A tryptophan sat on a strand at one side of the binding site, beside a stretch of helical surface where leucines mingled with charged side chains. The target was a type II toxin-antitoxin system RelE/ParE family toxin from Bacteroidota, possibly a single domain of it. Every structure and binding effect described here was computed, and none was measured.

Target sequence: MNPKYTVIWERNALVEFKSILTYLHTQSSNASRIVKLKMLDRVELLKSNPRLAEADKLKSHPNTNFHAFVVFSYRLTYQIVEKEKLIRILRIRHTSKEPLNY

Starting minibinder, 75 residues: METEREKNAKLYELLMEAIRLLRAKGSSEEQIGEAVDFVFEKGDRAGPEGFEEALQELARAASSDDFDLEEFLAR

Computed backbone of the complex, before any changes:
């Protein structure tokens, strides 16, 4: 296969992902189980398609290779670190929340 | 001298490998999602080492020819 990027989950993104899983689990639904897998599948897709998502227009600092995509009602933001072939998963937040500076 | 970032990257890869193996065995997306919940729930109870142990256990079980996901989740 072509070279792939390495996915790195930053601490904030991991904490937020866990909180989302906990919330969805309390909903006691099979749909909640599928959401997390769809999110993970999109992250995995970035390994071969790092620029699949558009640049994150909500960032205050242009030209930093920050990107975002939405899965269901959750917005995931990530950074491409080209020199090291890294995808840094930065934040996962509900789409109703305010944009972050990062 | 493994960083937190490197450790998290390895755990993510192990998680995705377990998911791939479960899909290859024909497990439903709902059952796989339940397995992921189990692993993260262990981490909440037992901390980072508990998460890693549960994830390694799931990956080993998913590699087994005798694996029964329903039995695994009942543990």
């Amino acid at each position: 296969m072509n070279p792939k990027y390495t996915v790195i989950w930053e601490r904030n993104a991991l904490v937020e992902f866990k909180s989302i899983l906990t919330y969805l689990h309390t909903q006691s639904s099979n749909a909640s189980r599928i959401v997390k897998l769809k999110m993970l599948d999109r992250v995995e897709l970035l390994k071969s398609n790092p620029r699949l998502a558009e640049a994150d227009k909500l960032k205050s600092h242009p030209n930093t290779n920050f990107h975002a995509f939405v899965v269901f009602s959750y917005r995931l933001t990530y950074q491409i670190v080209e020199k090291e072939k890294l995808i840094r998963i930065l934040r996962i937040r509900h789409t109703s929340k305010e944009p972050l500076n990062y | 001298m493994e960083t937190e970032r490197e450790k998290n990257a390895k755990l993510y890869e192990l998680l995705m490998e377990a998911i791939r193996l479960l899909r290859a065995k024909g497990s439903s997306e709902e059952q796989i999602g339940e397995a992921v919940d189990f692993v993260f729930e262990k981490g909440d109870r037992a901390g980072p080492e508990g998460f890693e142990e549960a994830l390694q256990e799931l990956a080993r079980a998913a590699s087994s020819d005798d694996f029964d996901l329903e039995e695994f989740l009942a543990r």

The tryptophan was the target's W9. The binder's first helix laid Y12 against it and put L15 and M16 on target L40, while the second helix ran past target R33, K36 and L37. Each mutant was built on the current lead, initially this starting design, and compared with it. All swaps were in the binder.

## Mutant 1: N8S, Y12H

For N8S with Y12H, predicted binding held about steady. On the first helix, Y12 had packed against target V7, W9 and V43 and hydrogen-bonded to target E44. The smaller histidine kept V7 and E44 and hydrogen-bonded to W9, but lost V43. S8 traded packing on target L14 for target I8 and a hydrogen bond to the W9 backbone. Gains may have offset losses, and the lead stayed.

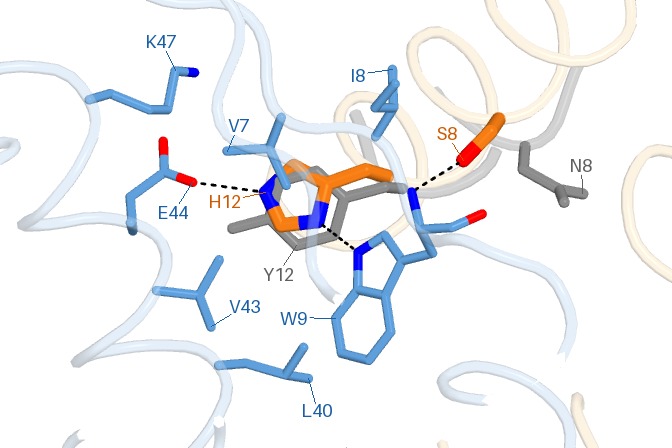
Y12H and N8S near target V7, I8, W9 and E44, with old side chains gray, new ones orange and target residues blue. Here and below, any dashes link polar atoms that lie close in one sampled model; a bond that most other predictions lack is treated as absent in the text.

## Mutant 2: I19M, D37Y

The mutant carrying I19M and D37Y was predicted to bind far more weakly than the current lead. I19 had only grazed target L37 and L40, whereas D37, on the second helix, had formed a salt bridge with target K36. Tyrosine could not supply that charge, a possible cause, but no reliable pose emerged to show it.

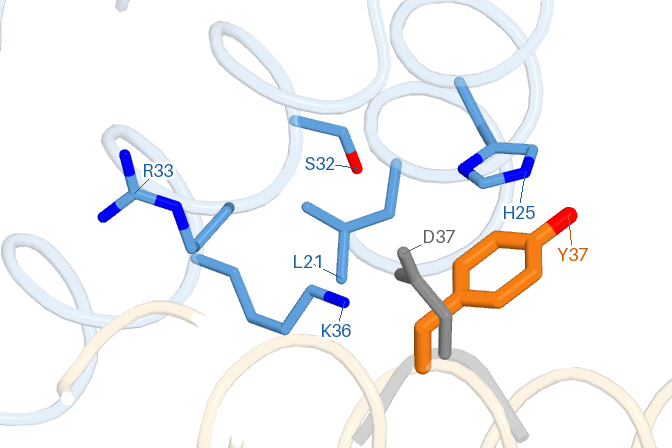
D37Y beside target H25, R33 and K36.

## Mutant 3: R5E, N8V, G33Q

R5E, N8V and G33Q together were probably far looser in the model, which could not place the binder with confidence. R5 had paired with target E10, and N8 had rested on target L14. G33 lay close to target R33, K36 and L37, where glutamine may have lacked room, though any of the swaps could have contributed.

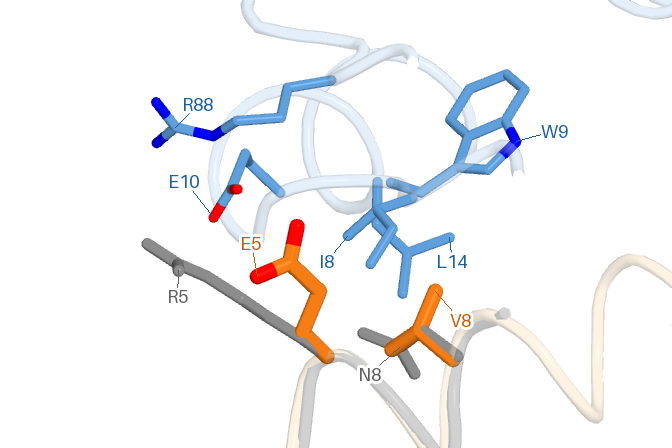
N8V and R5E laid onto the earlier design's pose, near target I8, E10, L14 and R88.

## Mutant 4: R23Q, E29H

What R23Q and E29H produced was much weaker predicted binding, with no dependable pose. Both sat near target D41: R23 had formed a salt bridge with it, while E29, packed on target L37, had brought a like charge close. Losing the bridge may have outweighed any relief of repulsion.

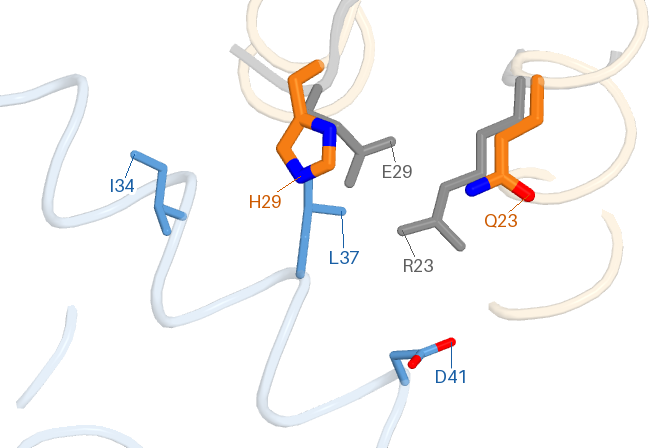
E29H and R23Q near target I34, L37 and D41.

## Mutant 5: R5E, V39A

With R5E and V39A, predicted binding was higher. Position 5 lay between target E10 and R88. Arginine had paired with E10 while facing R88's like charge; glutamate reversed that arrangement and still packed on target I8. Position 39 had no steady target contact either way, and binder F40 lost its packing on target F17 and L21. R88 may have been the better partner, although V39A could have acted indirectly. This mutant became the current lead.

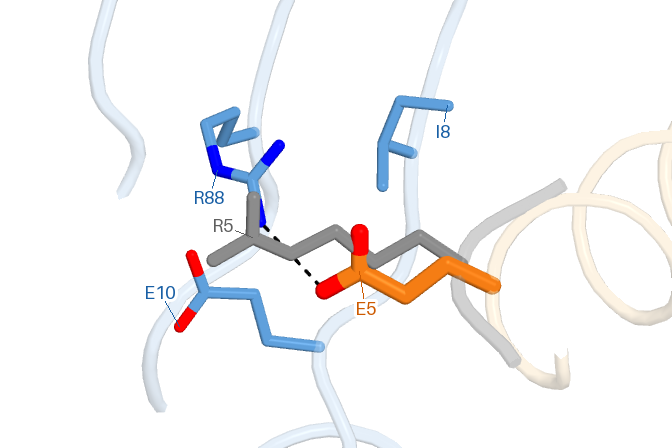
R5E among target I8, E10 and R88.

## Mutant 6: I32L, D37L, D44G

Combining I32L, D37L and D44G gave a binder expected to bind far more weakly, and its placement was uncertain. In the current lead, I32 packed on target L37, D37 bridged to target R33 and K36, and D44 bridged to target K18. Stripping acids from a helix facing such a basic surface was a plausible cause.

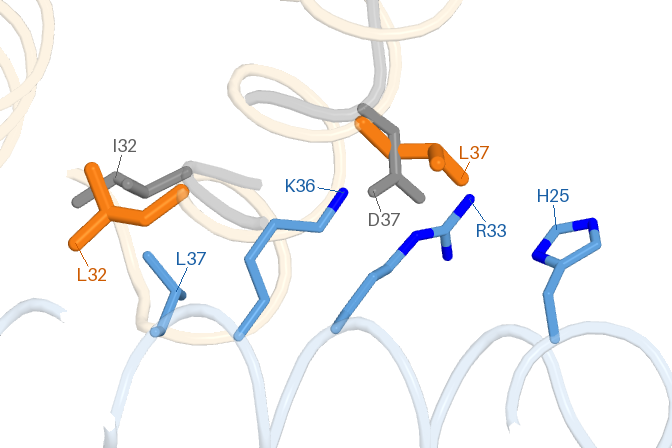
D37L and I32L laid onto the earlier design's pose, near target R33, K36 and L37.

## Mutant 7: Y12H, A61S

The Y12H and A61S pair was predicted to be looser than the current lead. Histidine kept target V7, W9 and E44 but lost tyrosine's packing on target L40 and V43 and its hydrogen bond to the E44 backbone. Position 61, on the third helix, made no steady target contact. Shorter reach at 12 may have mattered, though histidine had been tolerated alongside N8S, and here binder D37 also lost target R33.

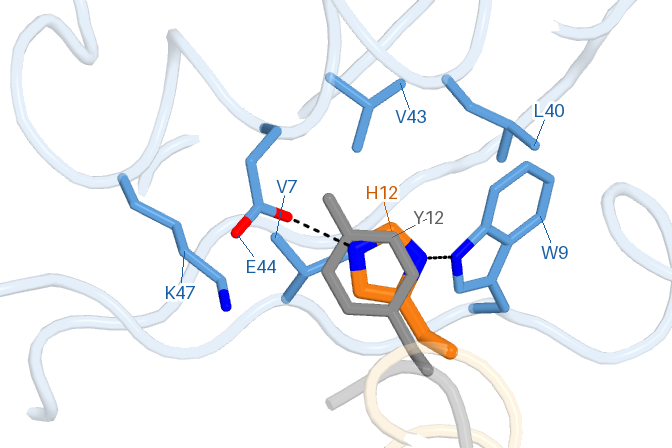
Y12H among target V7, W9, L40, V43 and E44.

## Mutant 8: R23Y, G33D

R23Y with G33D produced far weaker computed binding and no trustworthy pose. Tyrosine gave up R23's salt bridge to target D41. Aspartate might have suited nearby target R33 in charge, but it added bulk where glycine had skimmed target R33 and L37. Either change could have been responsible.

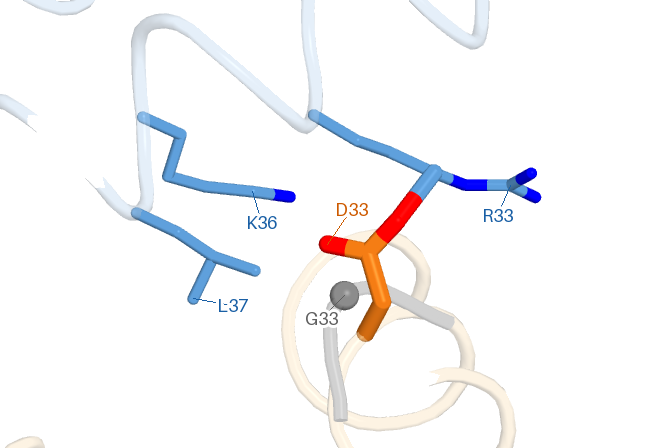
G33D beside target R33, K36 and L37.

## Mutant 9: E5V, A9V, D37Q

For E5V, A9V and D37Q, predicted binding was much lower, and the pose was unresolved. The swaps removed the acids that had paired with target R88, R33 and K36. Valine, a branched residue less suited to helices, also replaced an alanine that had brushed target V7 and I8.

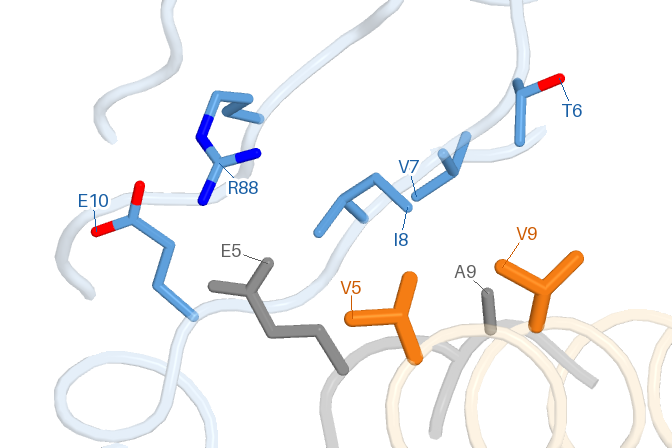
E5V and A9V laid onto the earlier design's pose, near target V7, I8 and R88.

## Mutant 10: E4K, Y12F, D37L

The E4K, Y12F and D37L mutant was modelled as a far weaker binder, without a convincing placement. Lysine put a positive charge where E4 had paired with target R11. Phenylalanine lacked the hydroxyl for bonding to target E44, and leucine could not bridge to target R33 or K36. These losses could not be separated.

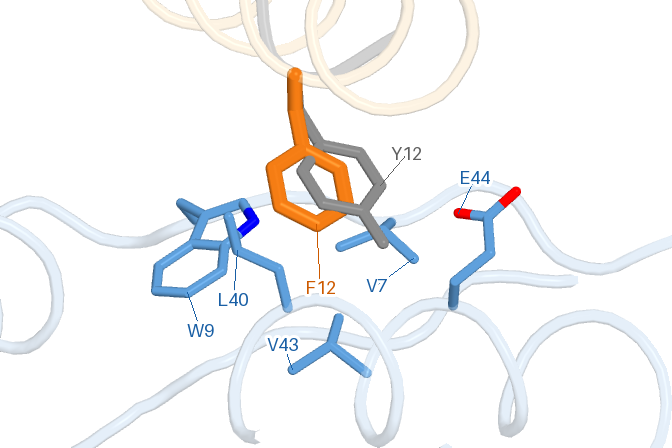
Y12F laid onto the earlier design's pose, near target V7, W9, V43 and E44.

## Mutant 11: E5G, E29Q, F40M

E5G, E29Q and F40M came out probably looser in the prediction. G5 lost the salt bridge to target R88 and hardly reached target I8. Q29 shed the like charge near target D41 but only grazed target I34 and L37, while M40 packed on target K36 as phenylalanine had. The contacts pointed most toward position 5.

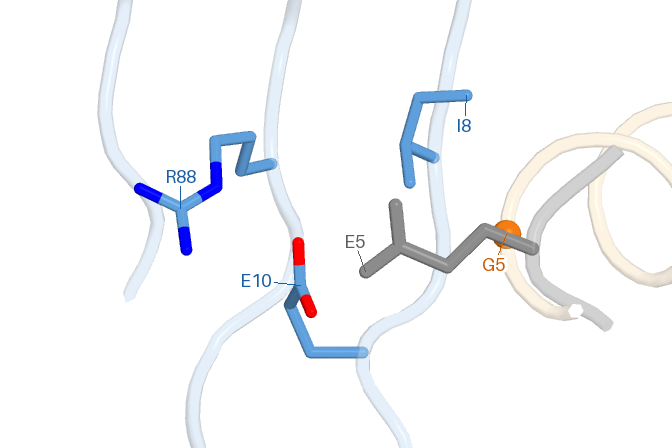
E5G near target I8, E10 and R88.

## Mutant 12: E4R, F40Y

What E4R and F40Y produced was weaker predicted binding. At the start of the first helix, E4's salt bridge with target R11 became an encounter between positive charges. On the second, Y40 made only glancing contact with target K36, where phenylalanine had packed. Both changes looked unfavorable.

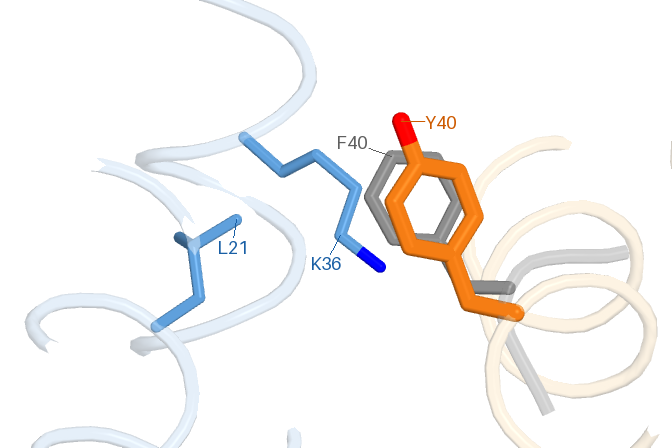
F40Y near target L21 and K36.

## Mutant 13: A9M, E34Q, D37F

With A9M, E34Q and D37F, expected binding fell sharply, and no pose was reliable. A9 had lightly touched target V7 and I8, and E34 target R33. D37 had held the firmer contacts, with target R33 and K36, so its loss was suspect, though methionine might also have crowded the strand.

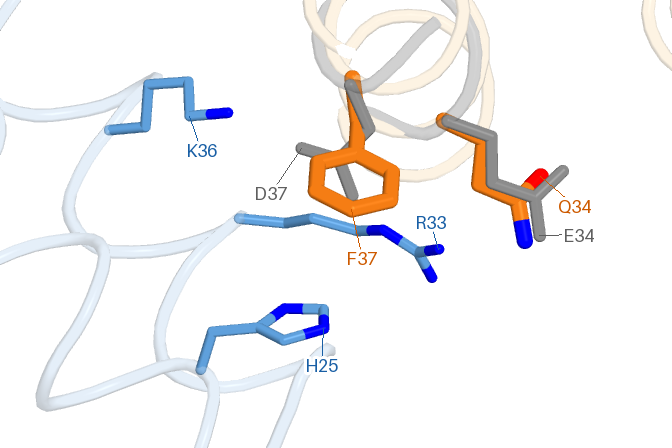
D37F and E34Q laid onto the earlier design's pose, near target H25, R33 and K36.

## Mutant 14: K10L, Y12H, G33S

The binder with K10L, Y12H and G33S was predicted to bind more weakly than the current lead. S33 packed on target R33 and hydrogen-bonded to target K36, but H12 lost target L40 and the E44 backbone, and binder N8 left target L14. Position 10 had no steady target contact. The losses along the first helix may have outweighed serine's additions.

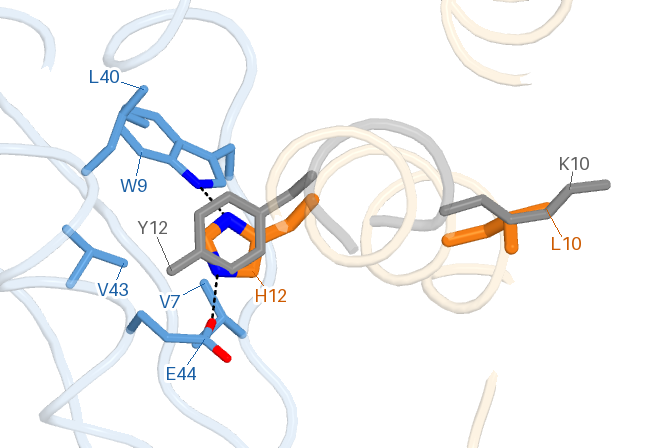
Y12H and K10L, with target V7, W9, L40, V43 and E44.

## Mutant 15: E5D, E34F, D37N

E5D, E34F and D37N were computed to be far looser, with the binder's position left in doubt. Aspartate kept the charge at 5 but had less reach toward target R88. Phenylalanine replaced an acid near target R33, and asparagine kept D37's shape without its charge for target R33 and K36. Weakened charge pairing was a reasonable guess.

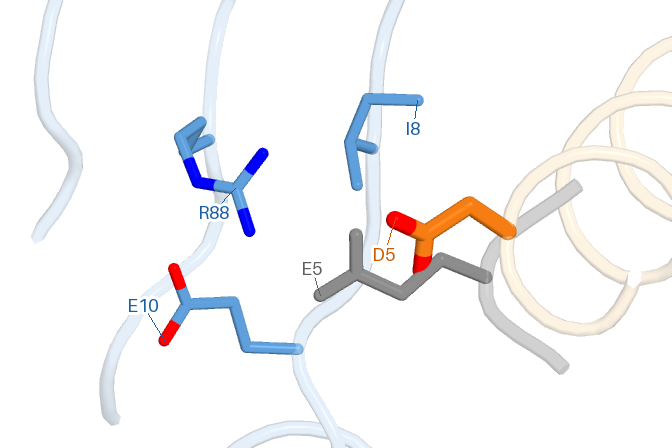
E5D laid onto the earlier design's pose, near target I8, E10 and R88.

## Mutant 16: D37H, D44N

D37H with D44N produced much weaker predicted binding and no credible pose. Both replacements were polar, yet neither offered the negative charge that had paired D37 with target R33 and K36, and D44 with target K18. Polarity alone seemed insufficient at one or both positions.

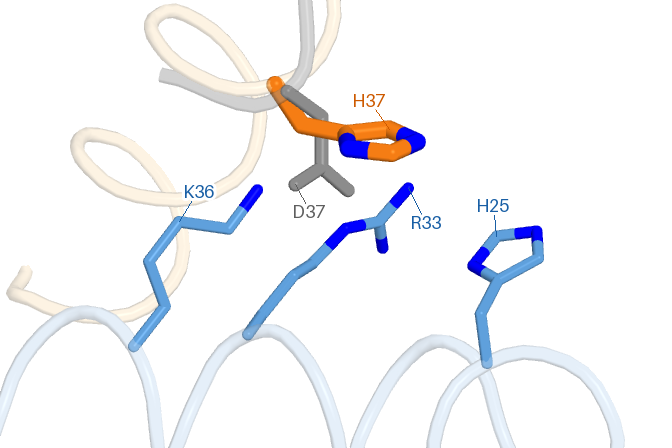
D37H laid onto the earlier design's pose, near target H25, R33 and K36.

## Mutant 17: E4Y, Y12L, D37E

For E4Y, Y12L and D37E, predicted binding was far lower, and the complex could not be modelled confidently. Tyrosine removed the acid facing target R11, and leucine removed the ring against target W9 and the hydroxyl for target E44. Glutamate kept the charge at 37, but these accompanying changes obscured whether its extra length was tolerated.

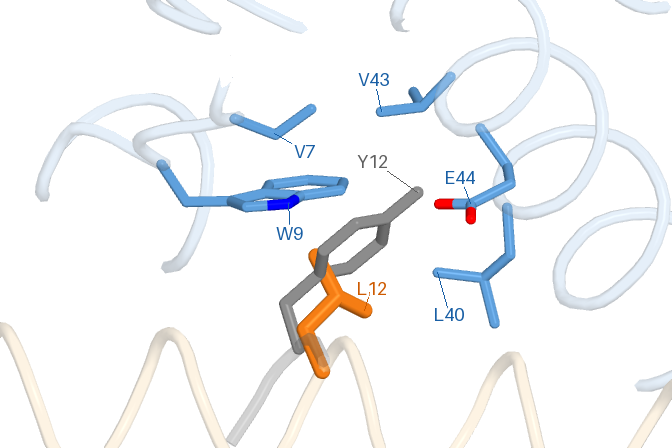
Y12L laid onto the earlier design's pose, near target V7, W9, V43 and E44.

## Mutant 18: G33S, F51E, D66G

The G33S, F51E and D66G mutant was predicted to bind more strongly than the current lead. Serine again packed on target R33 and hydrogen-bonded to target K36, this time with Y12 in place. On the third helix, E51 formed a salt bridge with target K18, where phenylalanine had made no steady contact. Position 66, in a loop, stayed off the interface.

Elsewhere, binder N8 gained a hydrogen bond to the target W9 backbone and F40 packed on target K18, while Y12 lost target L40 and D37 lost target R33. The new polar contacts plausibly helped, but no swap was isolated. This mutant became the current lead.

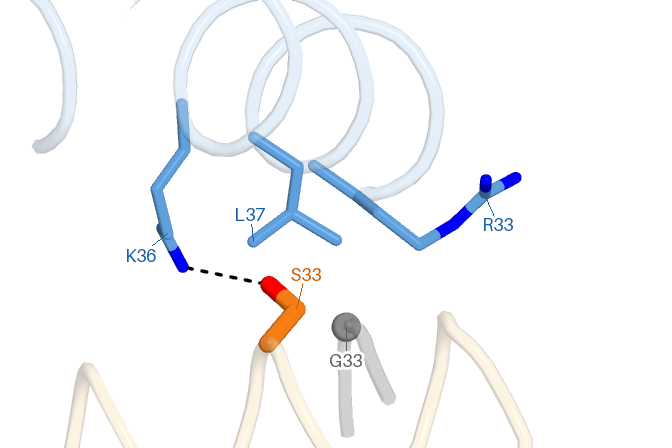
G33S beside target R33, K36 and L37.

## Mutant 19: N8S, E13N

N8S with E13N was probably indistinguishable from the current lead in predicted binding. S8 kept the hydrogen bond to the target W9 backbone but lost target L14, and N13 turned a salt bridge with target K47 into a hydrogen bond. Binder Y12 gained packing on K47 and D44 bridged to target K18, perhaps compensating. The lead stayed.

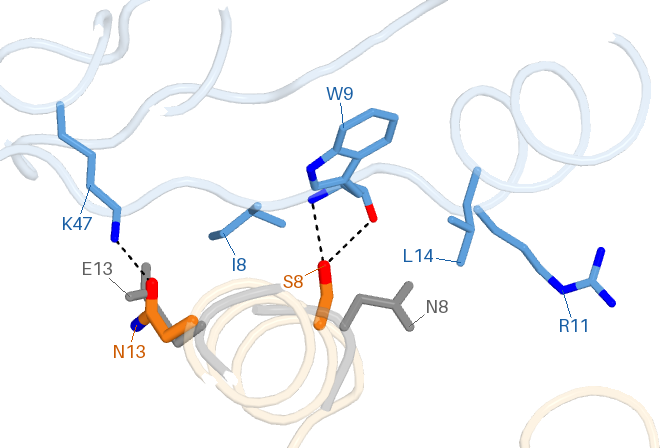
N8S and E13N near target W9, L14 and K47.

## What the target wanted

The best design was mutant 18, carrying R5E, G33S, V39A, F51E and D66G. Its modelled interface was confident, and it was predicted to bind far better than the start.

Final sequence: METEEEKNAKLYELLMEAIRLLRAKGSSEEQISEAVDFAFEKGDRAGPEGEEEALQELARAASSDGFDLEEFLAR

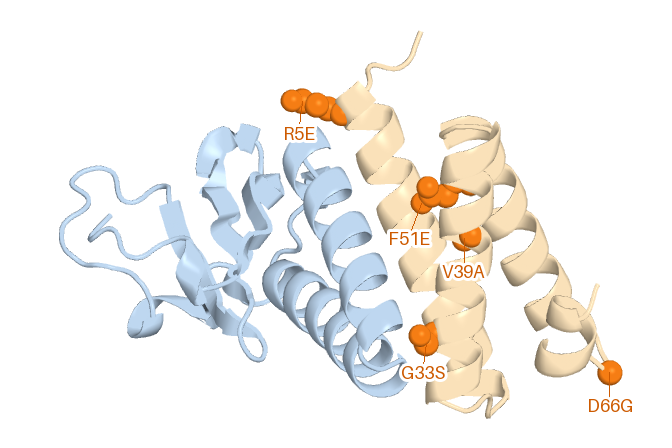
The final complex, with the target pale blue, the binder pale orange and side chains that differ from the start as orange spheres.

The predictions favored a nonpolar center: binder Y12 against target V7, W9 and V43, with its hydroxyl available to target E44, and L15 and M16 on target L40. Binder F40 added packing on target F17 and K18. Around these, they favored matched charges: binder E4 with target R11, E5 with R88, D37 with K36, E51 with K18, and R23 with D41. Position 33 suited a small residue, with serine able to hydrogen-bond to target K36. Positions 8 and 13 tolerated smaller polar side chains.

Since swaps always came in groups, the cautions were inferences. The predictions argued against a positive charge at binder position 4, anything larger than serine at 33, and giving up Y12 or R23. Most consistently, they argued against replacing D37, since every mutant that did so fared far worse.